The target was the sporulation protein YqfC from an unclassified Candidatus Epulonipiscium, and the chain used here may be only one domain of it. The binder was a nanobody, a single antibody domain of 124 residues. Both chains are numbered sequentially from their first residue.

Target sequence: MNGVFDQMPVITILGNETLTIENFLNIIEYNDETIRLKLKIGIVAITGRQLEAKNMTQDQITIKGYIEGINFIKLGG

Starting nanobody sequence: QVQLVESGGGLVQPGGSLRLSCAASGFTLSSYYMGWFRQDPGKEREFVAALFGSEGLTAYADSVKGRFTISRDNAKNTLYLQMNNPKPEDTAVYYCARSSKKRFSQDDGYYDYWGQGTQVTVSS

This is the structural model for those sequences.
């Protein structure tokens, strides 16, 4: 039920080495230290070391590496 | 000498299709993150599509998602942009670009080599 009507982003973290985001809108930046994604609610920045995206689809991405930060940035200010 | 040469531009009708090519020389295309950008005269260059990551991930500007497809042919060292169902708003000079490091960004400031561009005109 929620999968059909759920457009809110869902972030799942397994320890500090695996992070999955569901229902993201776009990817803005990608390197081994920073991955930025556009979400319905704003931009999320995933920071760390040796970051790598696995199994990215149009709206789901899995990030592996040493995750050090997750920061939500509002558009416009 | 690193070179990127775009080709395949031209006049296309709305609802048609066009494939742009970017022939790379002086480097192995699959070793770098690559992008397509476009620019109207007098406006800032805008992101269209990118191919990045170790698994060949793709990203698209919201305005072209579902209509454009980025791909590459490693044997030909060539990057492609398939433009399906083009709209008059897609009229622009299209540029192929190589990332300066293993970095994808929609910001054109992170790309160190650019082609000369190829004009795409979509009739209105």
């Amino acid at each position: 039920m929620n999968g059909v009507f759920d457009q809110m982003p869902v972030i799942t973290i397994l320890g500090n080495e695996t992070l999955t985001i569901e229902n993201f809108l776009n990817i803005i930046e990608y390197n081994d230290e920073t991955i930025r994604l556009k979400l319905k609610i704003g931009i999320v920045a995933i920071t760390g070391r040796q970051l790598e995206a696995k199994n990215m689809t149009q709206d789901q991405i899995t990030i592996k590496g040493y995750i050090e930060g997750i920061n939500f940035i509002k558009l416009g200010g | 000498q690193v070179q990127l040469v775009e080709s395949g531009g031209g006049l296309v009708q709305p609802g048609g299709s066009l494939r742009l090519s970017c022939a790379a020389s002086g480097f192995t295309l699959s070793s770098y993150y690559m992008g397509w950008f476009r620019q109207d005269p007098g406006k800032e260059r805008e992101f269209v599509a990118a191919l990045f990551g170790s698994e060949g991930l793709t990203a698209y500007a919201d305005s072209v998602k579902g209509r454009f497809t980025i791909s590459r042919d490693n044997a030909k060292n060539t990057l492609y942009l398939q433009m399906n169902n083009p709209k008059p708003e897609d009229t622009a000079v299209y540029y192929c670009a190589r990332s300066s490091k293993k970095r994808f960004s929609q910001d054109d400031g992170y790309y160190d080599y650019w082609g000369q561009g190829t004009q795409v005109t979509v009739s209105s």

The complexes were predicted structures, and every change in binding reported below is likewise the estimate of a computational model judging those structures, not a laboratory measurement.

In its modelled complex, the starting nanobody lay against strands of the target, chiefly the stretch from Leu25 to Asn31, with Lys38 and the segment from Glu52 to Met56 alongside. From CDR1, the binder's Tyr33 rested on the target's Tyr30. In CDR2, Phe52 sat among Ile27, Tyr30 and Met56, Ser54 hydrogen-bonded to Glu52, Glu55 lay against Lys54, and Leu57 touched Met56. The neighbouring framework contributed a backbone hydrogen bond from Tyr60 to Asn26, a hydrogen bond from Asp62 to Asn26 with a salt bridge to Lys38, and a hydrogen bond from Lys65 to the backbone of Leu25. In CDR3, Arg103 formed a salt bridge with Glu29 and lay against Asn31. Phe104 covered Ile27 to Tyr30 and paired with Tyr30 backbone to backbone, while Gln106 paired in the same way with Ile28 and also reached the backbone of Ile27 through its side chain.

The first mutant carried the change F104W, in the middle of CDR3. It was predicted to bind the target more loosely than the parent sequence, which was therefore kept. Trp104 preserved the contacts of Phe104 with Ile27, Ile28, Glu29 and Tyr30, as well as the backbone pairing. Elsewhere, Asp62 lost its hydrogen bond to Asn26 and Leu57 gained contact with Tyr30. The larger indole may have fitted less comfortably, although the local contacts did not show this directly.

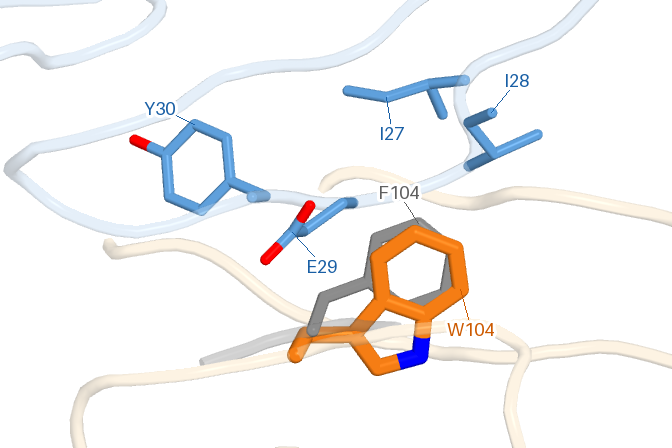
Close-up of F104W, with the old side chain in gray, the new one in orange and the target's Ile27, Ile28, Glu29 and Tyr30 in blue. Throughout, dashed lines are the polar contacts of just the one model drawn; a bond that most other predictions lack is treated as absent in the text.

The next mutant, Y33I, altered CDR1. Its predicted affinity was greatly decreased relative to the parent sequence, which again stood. Tyr33 had lain against the target's Tyr30, whereas Ile33 made no lasting contact with the target. The hydrogen bonds from Ser54 to Glu52 and from Asp62 to Asn26 were lost as well. A plausible reason is that the smaller aliphatic side chain could not replace the aromatic surface offered to Tyr30.

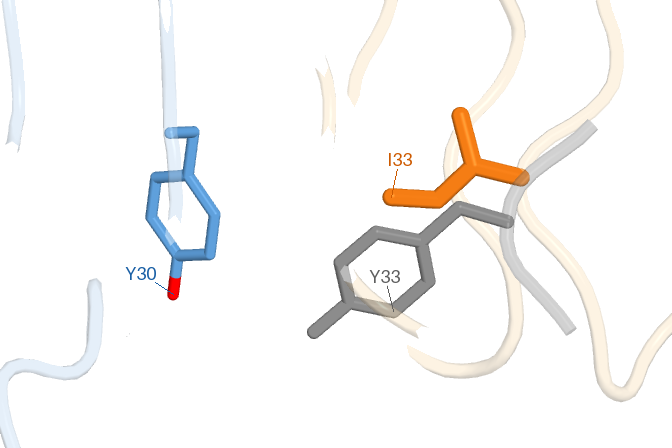
Close-up of Y33I beside the target's Tyr30.

The change F52M was then made in CDR2. In the model's estimate it was a severe setback, and the parent sequence did not change. Phe52 had touched Ile27, Tyr30 and Met56; Met52 kept only Tyr30. Leu57 picked up contacts with Tyr30 and Ala53, but Ser54 lost its hydrogen bond to Glu52. Methionine is also hydrophobic, so the result suggests that the broad, rigid ring mattered here, and not merely greasy character.

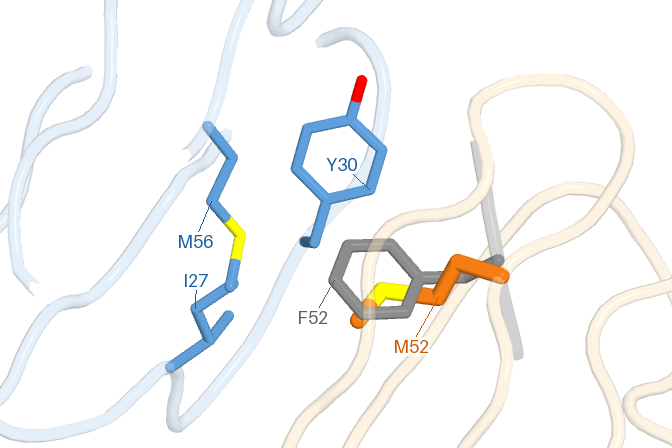
Close-up of F52M with the target's Ile27, Tyr30 and Met56.

In the mutant R103K, one basic residue of CDR3 replaced another. Predicted binding to the target was essentially unaffected, and the parent sequence was retained. Lys103 still lay against Asn31 but no longer formed the modelled salt bridge that Arg103 had made with Glu29. The positive charge remained, which may be why the loss of that specific contact carried little predicted cost.

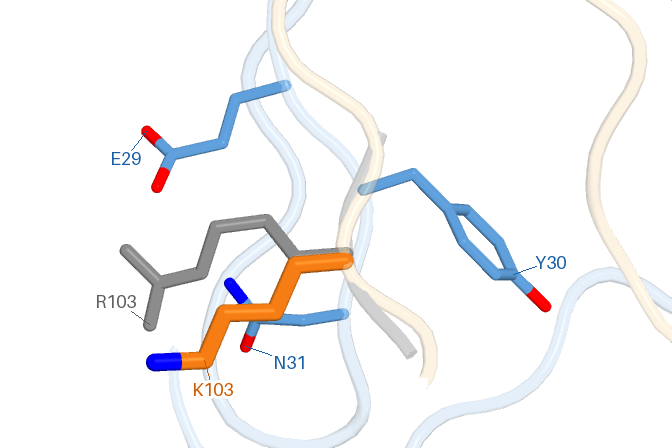
Close-up of R103K near the target's Glu29, Tyr30 and Asn31.

A triple mutant, E55G + S99N + Q106I, followed, with one change in CDR2 and two in CDR3. Its predicted affinity went down, and none of the changes was carried forward. Gly55 gave up the contact of Glu55 with Lys54, and neither Ser99 nor Asn99 touched the target steadily. Ile106 kept the backbone pairing and packing with Ile28, but its hydrocarbon side chain could not hydrogen-bond to the backbone of Ile27 as Gln106 had done. Tyr33 also lost its contact with Tyr30, and Tyr60 its backbone hydrogen bond to Asn26, while Leu57 gained contact with Tyr30. The drop could not be assigned to any single change.

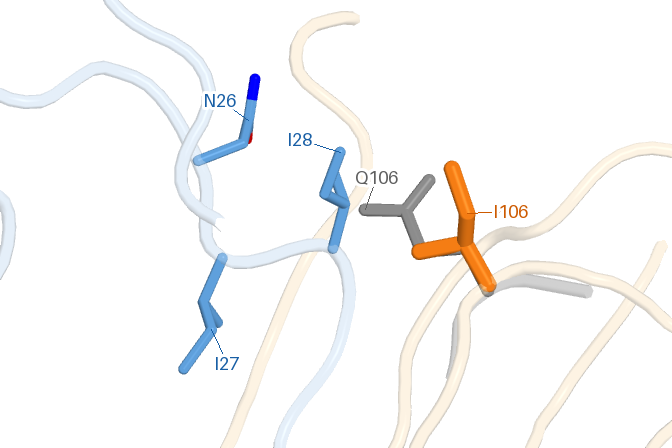
Close-up of Q106I with the target's Asn26, Ile27 and Ile28.

The mutant S54A + E55S + R103Q changed two neighbours in CDR2 and the basic residue of CDR3. Recognition of the target was predicted to be much poorer, so the parent sequence stayed in place. In the parent, these positions had supplied a hydrogen bond to Glu52, contact with Lys54, and a salt bridge to Glu29 with packing on Asn31. The model did not settle on a reliable placement for the mutant, so its new contacts could not be read. The loss of charge at positions 55 and 103 may have contributed, but the changes were not separated.

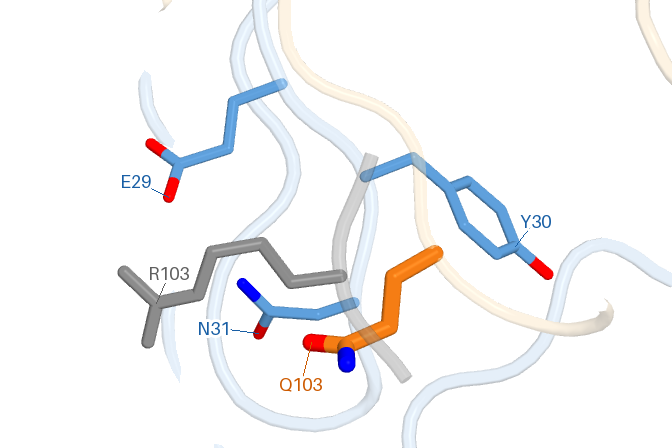
Close-up of R103Q near the target's Glu29, Tyr30 and Asn31.

The mutant F104Y returned to the centre of CDR3. It was predicted to bind the target more tightly than the parent sequence, and so became the new parent. Tyr104 retained the packing of Phe104 on Ile27 to Tyr30 and its backbone pairing with Tyr30, and its side chain added a hydrogen bond to the backbone of Ile27. Gln106 gave up its own hydrogen bond to that backbone. The phenol's combination of aromatic surface and polar hydroxyl probably suited this site, although one hydrogen bond had in effect been exchanged for another.

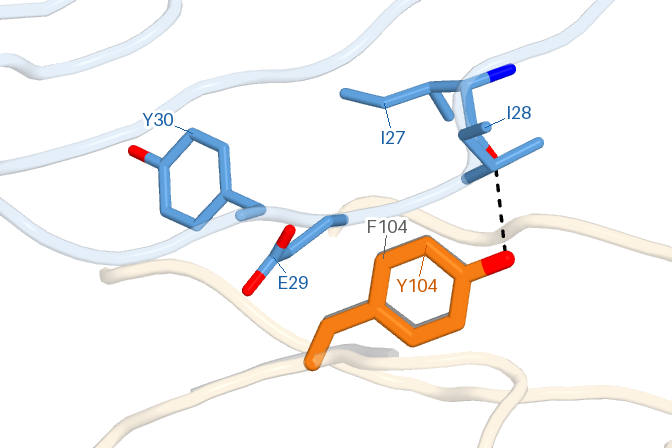
Close-up of F104Y with the target's Ile27, Ile28, Glu29 and Tyr30.

With Tyr104 in place, the change G53E was made in CDR2. The mutant's predicted affinity decreased, and the parent sequence was kept. Gly53 had only skirted Tyr30, whereas Glu53 both packed against it and hydrogen-bonded to it. The new side chain also brought a negative charge close to the target's Glu52. Ser54 lost its hydrogen bond to Glu52, and Glu55 its salt bridge with Lys54. Repulsion between like charges, together with these losses, may have outweighed the new contacts with Tyr30.

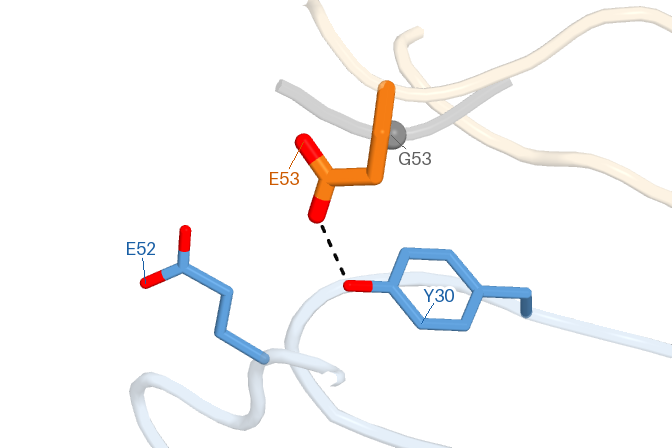
Close-up of G53E with the target's Tyr30 and Glu52.

The mutant K102L + R103K + Y104F altered three consecutive residues of CDR3. Computationally it was a marked setback, and the parent sequence was unchanged. Lys102 had lain at the edge of Tyr30 and Asn31, and Leu102 only approached Asn31. Lys103 kept the salt bridge with Glu29 and the contact with Asn31, while Phe104 kept the packing and backbone pairing of Tyr104 but not its side-chain hydrogen bond. Gln106 recovered the hydrogen bond to Ile27, and Leu57 reached Tyr30. Contacts so well preserved did not explain so large a drop, and the mutant did not show which change was responsible.

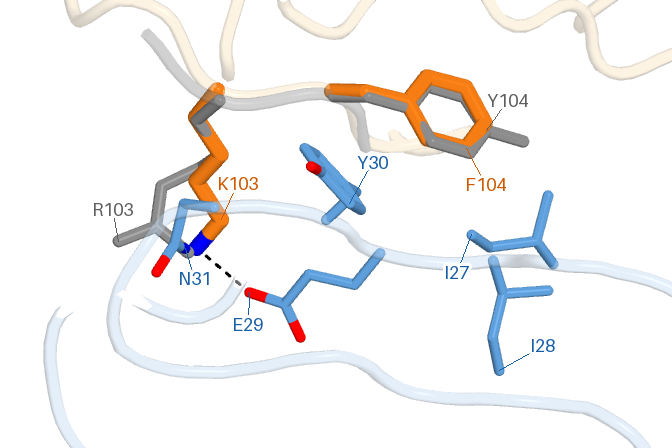
Close-up of Y104F and R103K with the target's Ile27, Ile28, Glu29, Tyr30 and Asn31.

In the mutant Y33R + R103N + Y104V, one change fell in CDR1 and two in CDR3. Binding to the target was predicted to be far worse, and the parent sequence was retained. Tyr33 and Tyr104 had both lain against Tyr30, with Tyr104 also covering Ile27 to Glu29, and Arg103 had paired with Glu29. No dependable arrangement emerged for the mutant. Removing two aromatic side chains at once may have cost it much of its hold, but the individual effects remained unresolved.

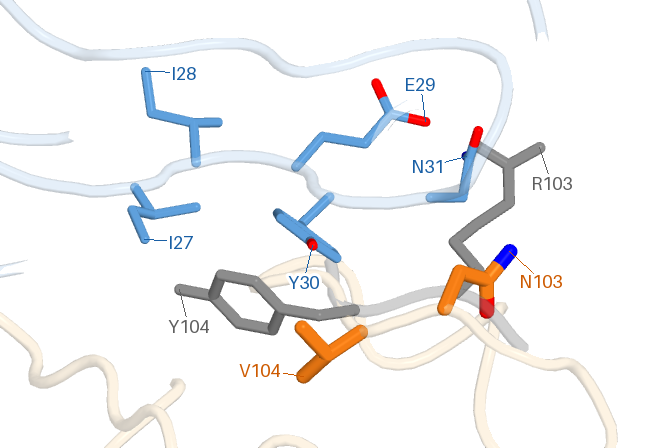
Close-up of Y104V and R103N with the target's Ile27, Ile28, Glu29, Tyr30 and Asn31.

The mutant S54D + E55N + R103H combined two CDR2 changes with one in CDR3. Its predicted affinity went up, and all three changes passed into a new parent sequence, alongside Tyr104. Asp54 replaced a hydrogen bond to Glu52 with a nearby like charge, which by itself would not be expected to help. Asn55 gave up the salt bridge of Glu55 with Lys54, but also its negative charge close to Glu52. His103 replaced the salt bridge of Arg103 with hydrogen bonds to Glu29 and Asn31, and packed on both. Those polar contacts may have contributed to the gain, but the changes were not tested apart.

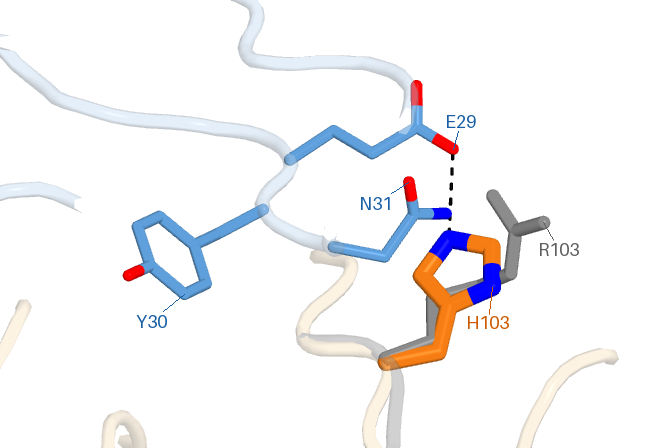
Close-up of R103H with the target's Glu29, Tyr30 and Asn31.

The single change Y104F was next made in this new parent. Recognition of the target was predicted to be intact, at about the same level, and the parent sequence kept its tyrosine. Phe104 preserved the packing on Ile27 to Tyr30 and the backbone pairing. It lost the side-chain hydrogen bond to the backbone of Ile27, but Gln106 formed one there instead. This exchange may have compensated for the missing hydroxyl. The same exchange, run in the opposite direction, had accompanied a predicted gain in the earlier background, so the value of the hydroxyl appeared to depend on its surroundings.

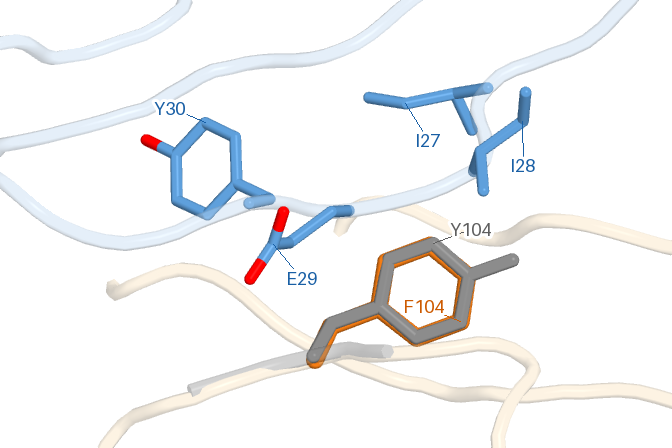
Close-up of Y104F with the target's Ile27, Ile28, Glu29 and Tyr30.

The mutant Y33H came back to CDR1. It was predicted to bind the target much more loosely than the parent sequence, which was left as it was. His33 only grazed Tyr30, where Tyr33 had packed against it. New hydrogen bonds appeared from the binder's Thr58 to the target's Gln58 and from Gln106 to the backbone of Ile27. Asp54 moved away from Glu52, and Asp62 lost its hydrogen bond to Asn26. Histidine is aromatic but smaller and more polar, and probably covered Tyr30 less well.

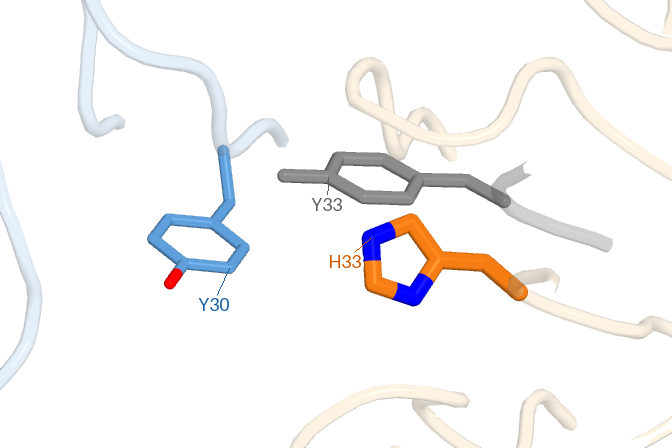
Close-up of Y33H beside the target's Tyr30.

In the mutant F52L + D54N + Y104F, two CDR2 changes accompanied one in CDR3. Its predicted affinity was greatly decreased relative to the parent sequence, and none of them was kept. Leu52 still touched Ile27 and Tyr30, as Phe52 had in this parent, and Asn54 removed the like charge near Glu52. Phe104 and Gln106 behaved as they had in the single Y104F mutant, while Leu57 gained Ala53 and Asp62 lost Asn26. Since Y104F alone had been nearly neutral in this same parent, the drop more likely arose from F52L, D54N or the combination. Leucine's lack of an aromatic ring is one possible reason.

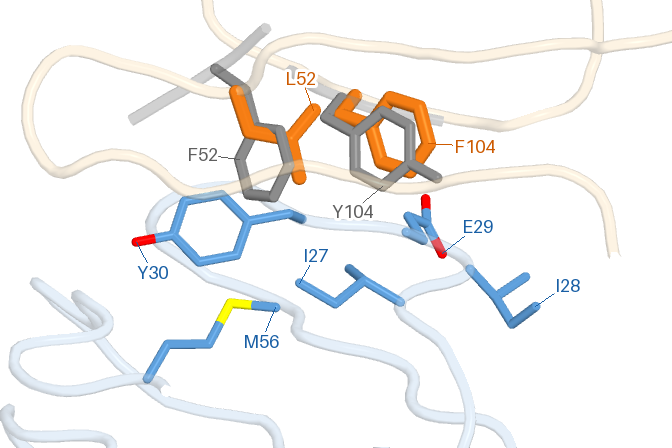
Close-up of Y104F and F52L with the target's Ile27, Ile28, Glu29, Tyr30 and Met56.

The change S105L placed a larger hydrophobic residue in CDR3. It was a severe setback by prediction, and the parent sequence was retained. Ser105 had made only marginal contact with Ile28 and Glu29. The mutant gave no trustworthy placement from which to read new contacts. The added bulk may have been difficult to accommodate between Tyr104 and Gln106, both of which were engaged with the target.

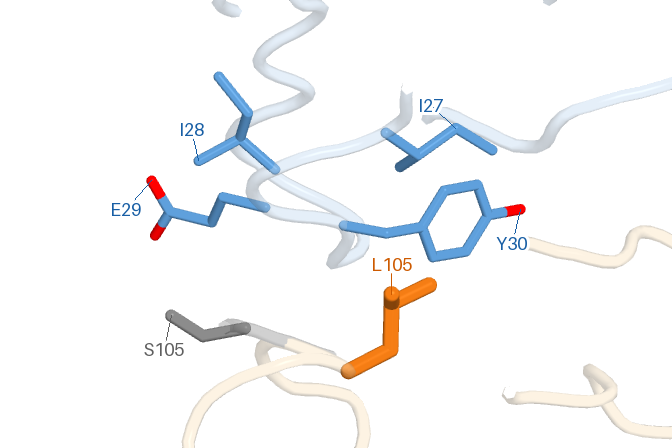
Close-up of S105L with the target's Ile27, Ile28, Glu29 and Tyr30.

The mutant Y33T + F52L + N55F changed CDR1 once and CDR2 twice. Binding to the target was predicted to be far worse, and the parent sequence remained in place. Tyr33 had packed on Tyr30, Phe52 on Ile27 and Tyr30, and Asn55 had merely approached Lys54. The model again offered no reliable position for the mutant. The loss of aromatic surface at positions 33 and 52 may have outweighed the ring added at 55, but the three effects could not be separated.

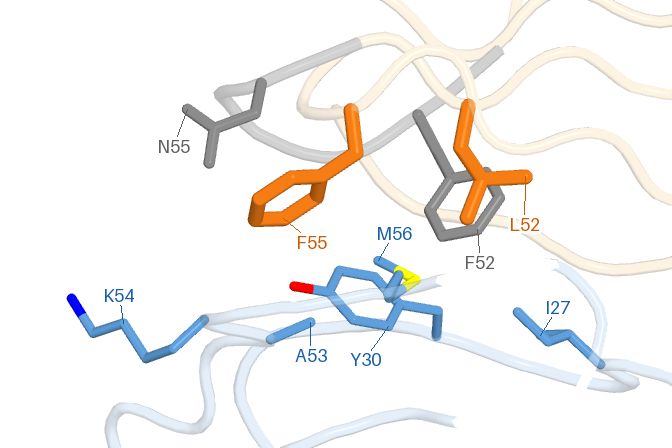
Close-up of F52L and N55F with the target's Ile27, Tyr30, Ala53, Lys54 and Met56.

The best design overall was therefore the parent sequence established by S54D + E55N + R103H, which also carried F104Y. It was predicted to bind better than the starting nanobody, and its modelled interface was a confident one.

Final nanobody sequence: QVQLVESGGGLVQPGGSLRLSCAASGFTLSSYYMGWFRQDPGKEREFVAALFGDNGLTAYADSVKGRFTISRDNAKNTLYLQMNNPKPEDTAVYYCARSSKKHYSQDDGYYDYWGQGTQVTVSS

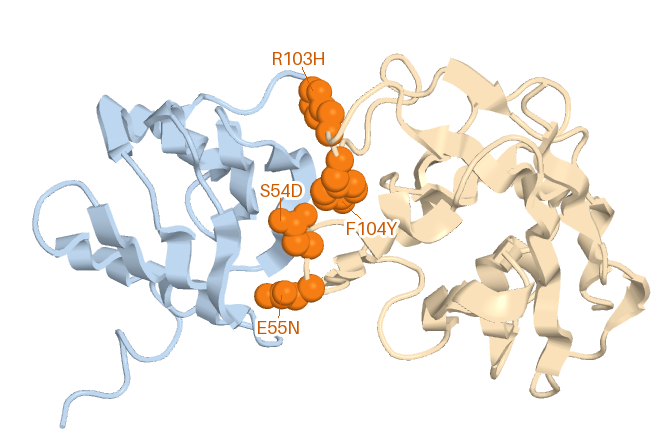
The whole final complex, with the target in pale blue, the binder in pale orange and the side chains that differ from the start shown as orange spheres.

Taken together, the predictions favored a binder that laid aromatic side chains over the target's Ile27 and Tyr30 and surrounded them with well-placed polar groups. Position 33 called for tyrosine: isoleucine and histidine each cost much predicted affinity on their own, and arginine and threonine appeared only in combinations that fared badly. Position 52 favored phenylalanine, since methionine alone was far worse and leucine occurred only in poor combinations. Position 104 accepted phenylalanine or tyrosine, with tyrosine ahead in one background and level in the other. Tryptophan was worse there, and valine was seen only in a failing combination.

At position 103, facing Glu29 and Asn31, arginine and lysine were nearly equivalent in the starting background, and histidine belonged to a combination that improved the prediction. Glutamine and asparagine were tried there only within much poorer mutants. Glutamine at position 106 offered both backbone pairing and a side chain able to reach the backbone of Ile27, though its replacement was never tested alone. Asp54 and Asn55 came with the improved combination, but their separate worth remained open. The framework contacts of Tyr60, Asp62 and Lys65 recurred in the final model, yet those residues were never changed.

The predictions advised against glutamate at position 53, close to the target's Glu52, and against leucine at position 105, where a small residue had sat. They also advised against judging a mutant by its contacts alone, since K102L + R103K + Y104F kept most of them and was still predicted to bind far worse.